# Tuning a nanobody against a BON domain-containing protein

The target is a BON domain-containing protein from a Bryobacteraceae bacterium.

Target sequence: MRSLTVLLLGAALSTGVAAQSSDDGRITDEVRRRLAGDPDVKCGACEVDTVNGIVTIRGTVDKEKFRAKAEKLAKKVKGVKGITNELKVKNPL

Starting nanobody, numbered sequentially along the chain: QVQLQESGGGLVQPGGSLRLSCAASGTLSIKFDLGWYRQAPGKERELVASIYPTGRTSYAESVEGRFTISRDNVKNTLYLQMNSLKPEDTAMYYCRDSETDSWGQGTQVTVSS

Here is the predicted structure of the unmutated complex.
């Protein structure tokens, strides 16, 4: 005898995922805007992901101080709980 | 708030090894990066190694394959194992907790014959 315990409905809802993605999506969009709009960081092509408030940033910047600036810009976004800063410095000459 | 103190630096010959430690007065971040940086005279401070909240690590190209970052959550300590040391590794080494933007005072590593 098996109980069908589970009615995953994903259908219409989209939808337990939607709750997670609504705040994470706003955070991602805001981080992307701040990084792309900053004249030093210039990270329009940088990748930004957010999962449960933890932001991951990937890409390349020209200097370590711009990598650090990107982190500071992301920290200012409401809802950010953590950051994984995977930006690389392109040319350490 | 969180205070960091590096140790384990010193004078070593090329090809030698050192292990740096970074002791923290408070809990090291689990949601932000921990990292080791270095600064040689006349140069900008550069990121050497990172350990991410996921446990994944990343290294500067100049040290990849030779240095290993790790953390011990019980001892609340960050480590940098440095092997196959070269004269260009000579620098003051700093640990950083990105959550609080906390830095230690640094420990000097000198690689010289």
């Amino acid at each position: 005898m098996r109980s069908l315990t589970v009615l995953l409905l994903g259908a219409a809802l989209s939808t337990g995922v939607a709750a997670q993605s609504s705040d994470d999506g706003r955070i991602t969009d805001e981080v992307r805007r701040r990084l792309a709009g900053d004249p030093d960081v210039k990270c329009g092509a940088c990748e930004v992901d957010t999962v449960n408030g933890i932001v991951t940033i990937r890409g390349t910047v020209d200097k370590e101080k711009f990598r650090a600036k990107a982190e500071k810009l992301a920290k200012k976004v409401k809802g950010v709980k953590g950051i994984t800063n995977e930006l690389k410095v392109k040319n350490p000459l | 708030q969180v205070q960091l103190q590096e140790s384990g630096g010193g004078l070593v010959q090329p090809g030698g090894s050192l292990r740096l430690s970074c002791a923290a007065s408070g809990t090291l971040s689990i949601k932000f990066d921990l990292g080791w940086y270095r600064q040689a005279p006349g140069k900008e401070r550069e990121l050497v190694a990172s350990i991410y909240p996921t446990g994944r690590t990343s290294y500067a190209e100049s040290v990849e394959g030779r240095f290993t970052i790790s953390r011990d959550n019980v001892k609340n300590t960050l480590y940098l194992q440095m092997n196959s040391l070269k004269p260009e590794d000579t620098a003051m080494y700093y640990c950083r907790d990105s959550e609080t933007d906390s830095w230690g005072q640094g420990t000097q590593v000198t690689v010289s014959s």

Every structure and binding outcome here is a computed prediction, with nothing measured.

## 1. I30R

For the binder in complex with the target, I30R is predicted to reduce affinity. Neither isoleucine nor arginine at this CDR1 position keeps a steady contact with the target, so the contacts do not explain the loss. The starting design remains the parent, the best design so far and the basis for the next mutant.

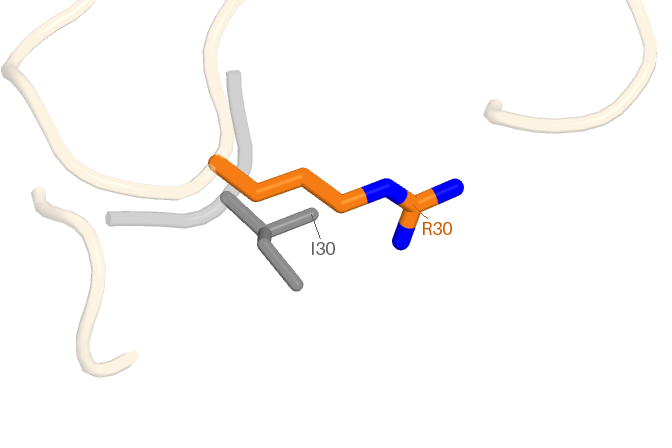
I30R, with the old side chain gray and the new one orange; target residues, blue in other close-ups, are too distant to appear. The close-ups each come from a single predicted structure, whose polar contacts are dashed; only those that persist from model to model count as bonds in the text.

## 2. S98K

S98K is predicted to bind far more loosely than the parent. In CDR3, Ser98 hydrogen-bonds to the target's Glu71 and makes a backbone hydrogen bond to its Lys75, both helix residues. With lysine, the binder has no reliable pose. A long, positive side chain may fit poorly so close to the helix and Lys75.

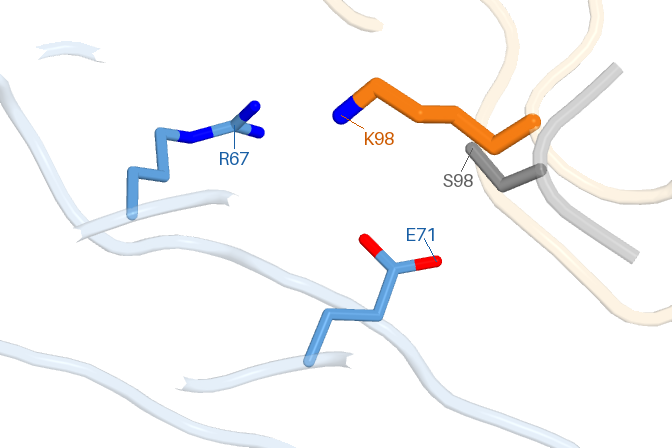
S98K beside target residues Arg67 and Glu71.

## 3. S58L

S58L behaves as a badly compromised binder in the prediction. Ser58 in CDR2 hydrogen-bonds to the target's Lys88, whereas the mutant cannot be placed with confidence. Leucine's side chain cannot make that bond, and its greasy bulk probably suits a charged neighbor poorly.

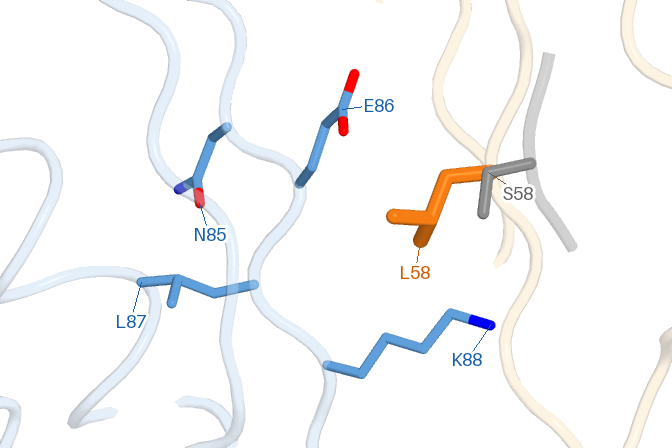
S58L with target residues Asn85, Glu86, Leu87 and Lys88.

## 4. R56L

R56L is expected to leave the nanobody a much weaker binder. Arg56 in CDR2 forms a salt bridge with the target's Glu86, while the shorter, uncharged leucine finds no lasting partner. That charge pair appears to be an important anchor.

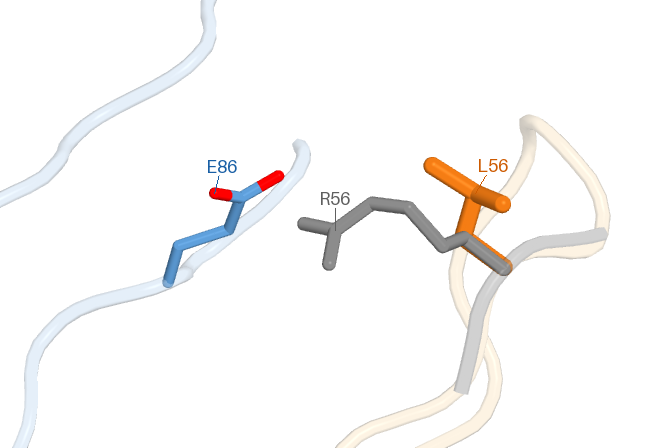
R56L near the target's Glu86.

## 5. F32E, R56D and E99N

The predicted effect of F32E, R56D and E99N on binding is strongly unfavorable. In the parent, Phe32 of CDR1 rests against the target's Lys75, Lys81, Gly82 and Ile83, Arg56 pairs with target Glu86, and Glu99 of CDR3 grazes target Lys75. The mutant has no convincing pose. Lost aromatic packing and an acid facing Glu86 are both plausible causes, but their effects cannot be separated.

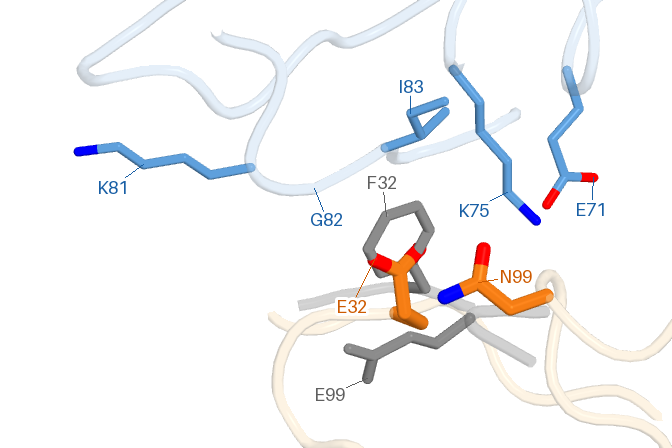
F32E and E99N laid onto the parent's pose, with target residues Glu71, Lys75, Lys81, Gly82 and Ile83.

## 6. Y52N, S58N and Y59F

Y52N, S58N and Y59F add up to a large predicted setback. All lie in CDR2, where Tyr52 lies against the target's Thr84 and Glu86, Ser58 bonds to its Lys88, and Tyr59 brushes that same lysine. The mutant's placement is uncertain. Asparagine may be a poor substitute for the broad ring of Tyr52, though no single change can be blamed.

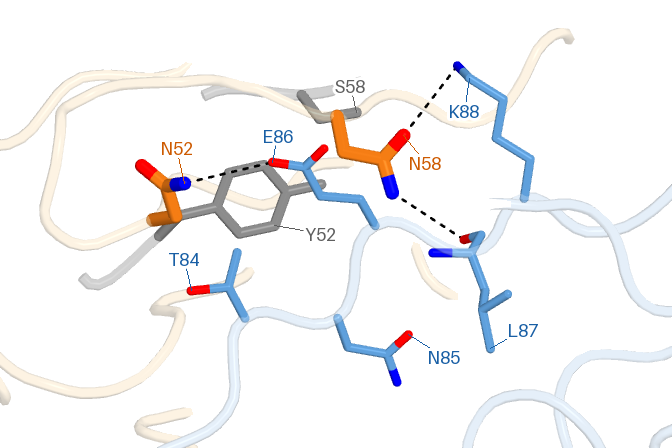
Y52N and S58N alongside target residues Thr84 through Lys88.

## 7. K31M

In the modeled complex, K31M is an affinity-neutral change. Lys31 in CDR1 packs against the target's Lys81 and shares a backbone-to-backbone hydrogen bond with its Ile83. Methionine keeps both and also reaches target Ile54, while the binder's Arg56 comes near the like-charged target Arg58. The extra packing brings no evident net benefit, and the parent stays.

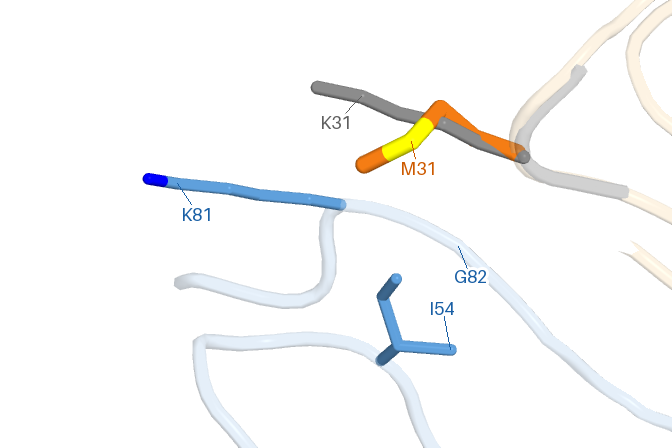
K31M with target residues Ile54, Lys81 and Gly82.

## 8. D33E

D33E is expected to be a far looser binder than the parent. Asp33 in CDR1 sits against the target's Thr84 and hydrogen-bonds to the backbone of its Asn85. Glutamate keeps the charge and adds just one methylene group, yet no dependable pose emerges. This suggests that the side chain's exact reach matters here.

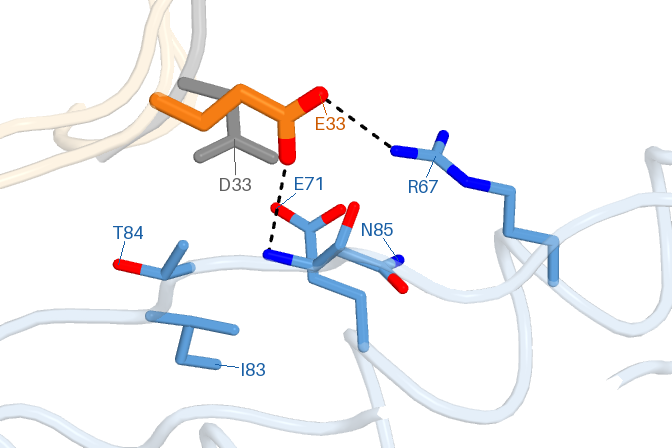
D33E among target residues Arg67, Glu71, Ile83, Thr84 and Asn85.

## 9. P53N

P53N is modeled as a severely compromised binder. Pro53 in CDR2 nestles against the target's Thr84, and with asparagine the binding mode becomes unclear. Proline offers a compact nonpolar surface and restrains the backbone, and either property could be what the loop needs.

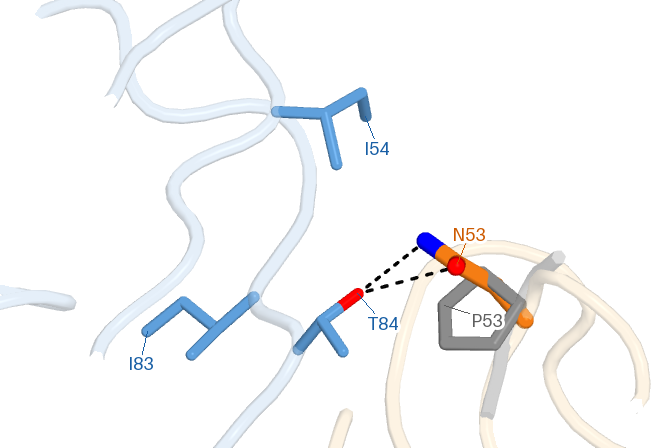
P53N with target residues Ile54, Ile83 and Thr84.

## 10. D33P, S98D and E99V

D33P, S98D and E99V leave a much weaker predicted binder. The parent's Asp33 bonds to the backbone of target Asn85, Ser98 bonds to target Glu71 and Lys75, and Glu99 skims Lys75. The mutant lacks a trustworthy pose. Proline cannot supply aspartate's side-chain bond, and Asp98 could repel Glu71, but neither idea is tested alone.

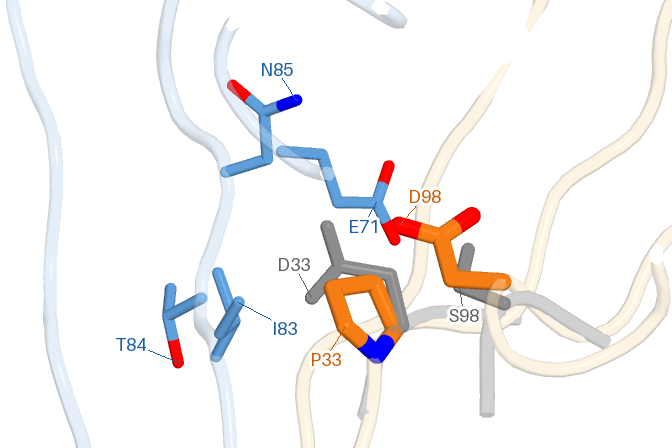
D33P and S98D laid onto the parent's pose, with target residues Glu71, Ile83, Thr84 and Asn85.

## 11. K31H, D33S and S98K

The computed effect of K31H, D33S and S98K is highly unfavorable. The parent's Lys31 and Asp33 bond to the target's strand at Ile83 and Asn85, while Ser98 bonds to its helix. No clear arrangement replaces these contacts. S98K is very damaging by itself, so this mutant says little about the other two changes.

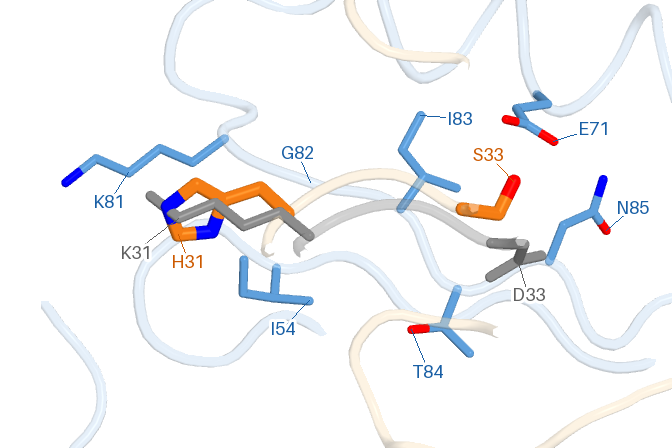
K31H and D33S with target residues Ile54, Glu71 and Lys81 through Asn85.

## 12. E99Y

The prediction for E99Y is a major setback. Glu99 makes only glancing contact with the target's Lys75, yet the tyrosine mutant cannot be positioned reliably. So light a contact does not explain the drop, although the negative charge or the shape of CDR3 may matter.

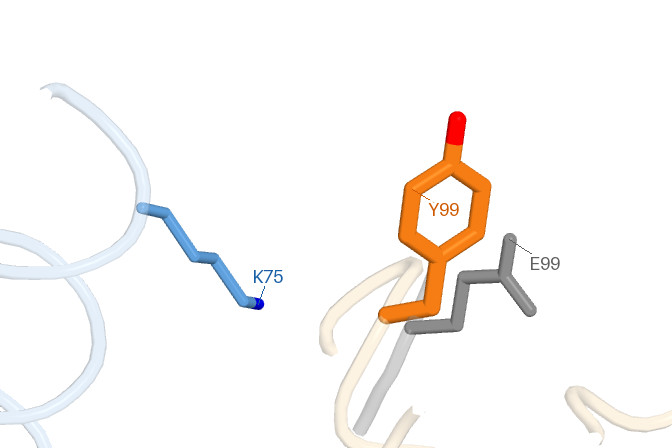
E99Y next to the target's Lys75.

## 13. F32A, R56K and D101N

Together, F32A, R56K and D101N are predicted to reduce affinity sharply. In the parent, Phe32 contacts target Lys75 and Lys81 through Ile83, Arg56 pairs with target Glu86, and Asp101 of CDR3 just reaches target Lys72. The mutant's pose is unresolved. Removing the phenyl ring looks the most drastic change, since Lys56 keeps a positive charge, but it is not isolated.

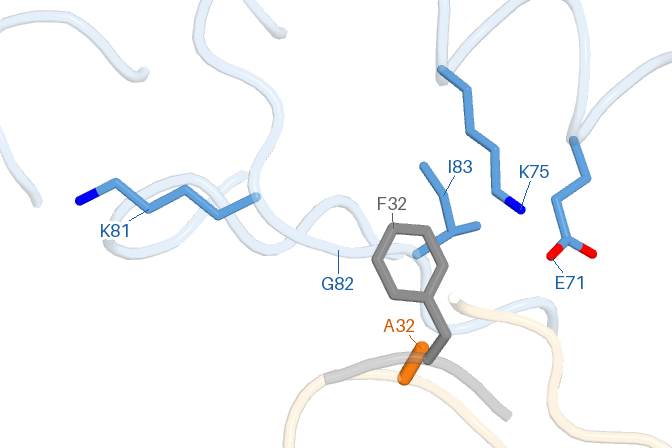
F32A with target residues Glu71, Lys75, Lys81, Gly82 and Ile83.

## 14. S98G

S98G is predicted to bind more tightly than the parent. Glycine gives up serine's hydrogen bond to target Glu71 but keeps the backbone bond to target Lys75. Elsewhere, the binder's framework Tyr37 loses its hydrogen bond to target Glu64, and Arg96 in CDR3 is no longer close to the like-charged target Arg67.

Set beside S98K, this suggests that small size matters more here than serine's hydroxyl, though eased repulsion may also help. The S98G mutant becomes the parent.

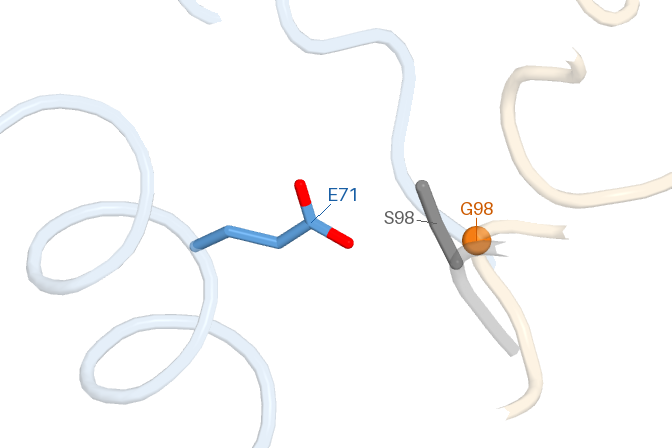
S98G beside the target's Glu71.

## 15. D101E

D101E behaves as a poorer binder than the new parent in the prediction. Asp101 only brushes the target's Lys75, whereas the longer glutamate forms salt bridges with its Lys72 and Lys75. The contacts look better and so do not account for the result. Exposed salt bridges do not always repay the cost of shedding water and ordering flexible side chains. Asp101 stays.

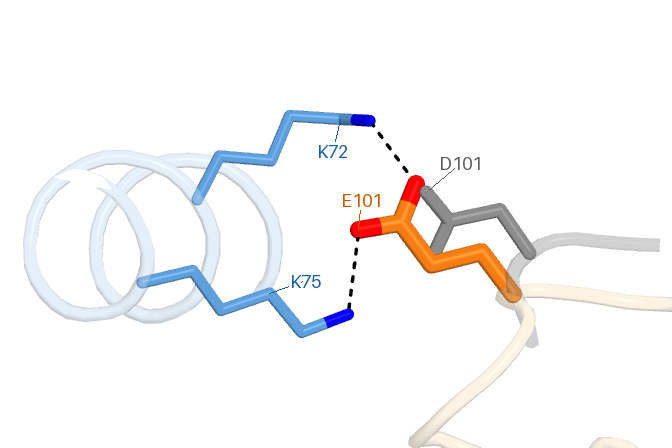
D101E with target residues Lys72 and Lys75.

## 16. K31N

K31N is expected to make the nanobody a stronger binder. In this parent, Lys31 touches the target's Ile54 and Lys81 and bonds backbone to backbone with its Ile83. Asparagine keeps the Ile54 contact and the bond but no longer touches Lys81.

Removing a positive charge near a target lysine cannot be the whole story, since K31M did so without a gain, albeit in the earlier parent. A shorter, polar side chain may simply fit better. K31N joins S98G in the parent.

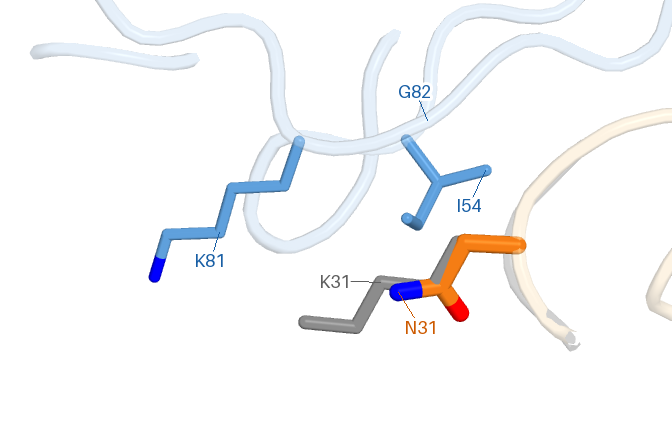
K31N with target residues Ile54, Lys81 and Gly82.

## 17. S58N, R96Q and D101Y

The modeled effect of S58N, R96Q and D101Y on binding is very unfavorable. The parent's Ser58 bonds to target Lys88, and Asp101 lightly touches target Lys72. Its Arg96 forms a salt bridge with target Glu71, despite lying near the target's positive Arg67 and Lys75. The mutant yields no credible pose. Glutamine cannot keep the salt bridge, but any of the three changes could contribute, and none is kept.

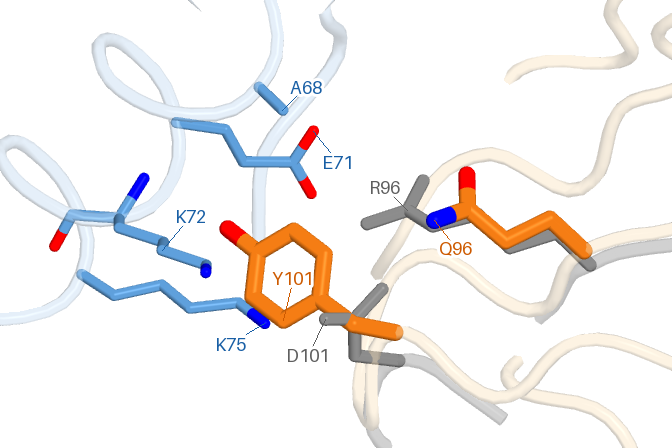
D101Y and R96Q with target residues Ala68, Glu71, Lys72 and Lys75.

## 18. Y52F, T54N and G98A

Y52F, T54N and G98A amount to a predicted improvement. Phe52 covers the target's Thr84 and Glu86 as tyrosine did, suggesting that the hydroxyl is dispensable. The binder's position 54, in CDR2, has no persistent target contact before or after. Ala98 is still small and keeps the backbone bond to target Lys75.

Elsewhere, the binder's Tyr37 regains its hydrogen bond to target Glu64, and Asp33 comes near the like-charged target Glu71. No one change can take the credit, and all three pass into the parent.

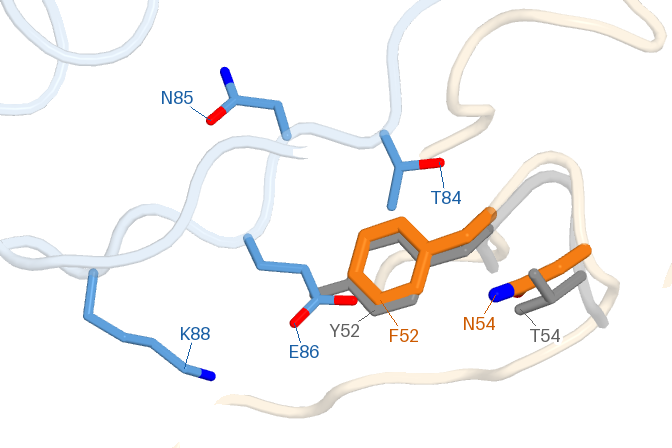
Y52F and T54N with target residues Thr84, Asn85, Glu86 and Lys88.

## 19. D33H

For the binder in complex with the target, D33H is predicted to reduce affinity greatly. Asp33 sits near the target's negative Glu71 but still bonds to the backbone of its Asn85. Histidine would remove that repulsion, yet the mutant has no well-defined pose. As with D33E, aspartate's short reach and bonding geometry seem hard to replace, and the parent stands.

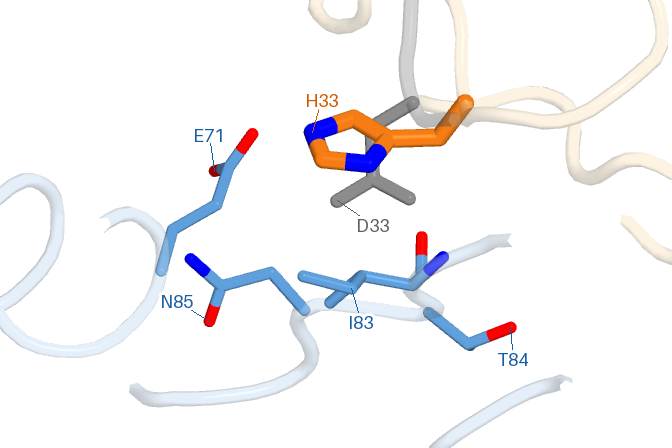
D33H with target residues Glu71, Ile83, Thr84 and Asn85.

## What this target wants from a binder

The best design is mutant 18, which differs from the start by K31N, Y52F, T54N and S98A. It is predicted to bind far better than the starting nanobody, with a confidently modeled interface.

Final sequence: QVQLQESGGGLVQPGGSLRLSCAASGTLSINFDLGWYRQAPGKERELVASIFPNGRTSYAESVEGRFTISRDNVKNTLYLQMNSLKPEDTAMYYCRDAETDSWGQGTQVTVSS

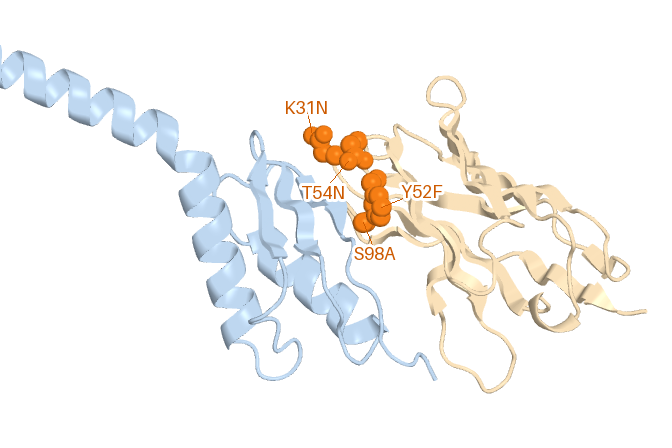
The whole final complex, with the target pale blue, the binder pale orange and side chains that differ from the start as orange spheres.

Along the target's stretch from Lys81 to Lys88, the predictions favor close packing and precisely placed polar groups. In CDR1, that means Asn31 with its backbone bonded to target Ile83, an aromatic Phe32 between the target's strand and helix, and a short, acidic Asp33 reaching the backbone of target Asn85. In CDR2, they favor an aromatic ring at 52 and proline at 53 against target Thr84, a positive Arg56 for target Glu86, and a small, polar Ser58 for target Lys88.

On the helical side, the favored design keeps Tyr37 bonded to target Glu64 and Arg67, and Arg96 paired with target Glu71, although neither binder residue is changed alone. A small residue at 98, glycine or alanine, suits the backbone bond to target Lys75, to which the binder's Glu99 also makes a backbone bond in the final design.

The predictions argue against larger residues at binder positions 33 and 98, leucine in place of the polar contacts at 56 and 58, asparagine at 53 and tyrosine at 99. They do not reward added contacts automatically, as K31M and D101E show. They favor modest changes that preserve the backbone hydrogen bonds, aromatic packing and existing salt bridges.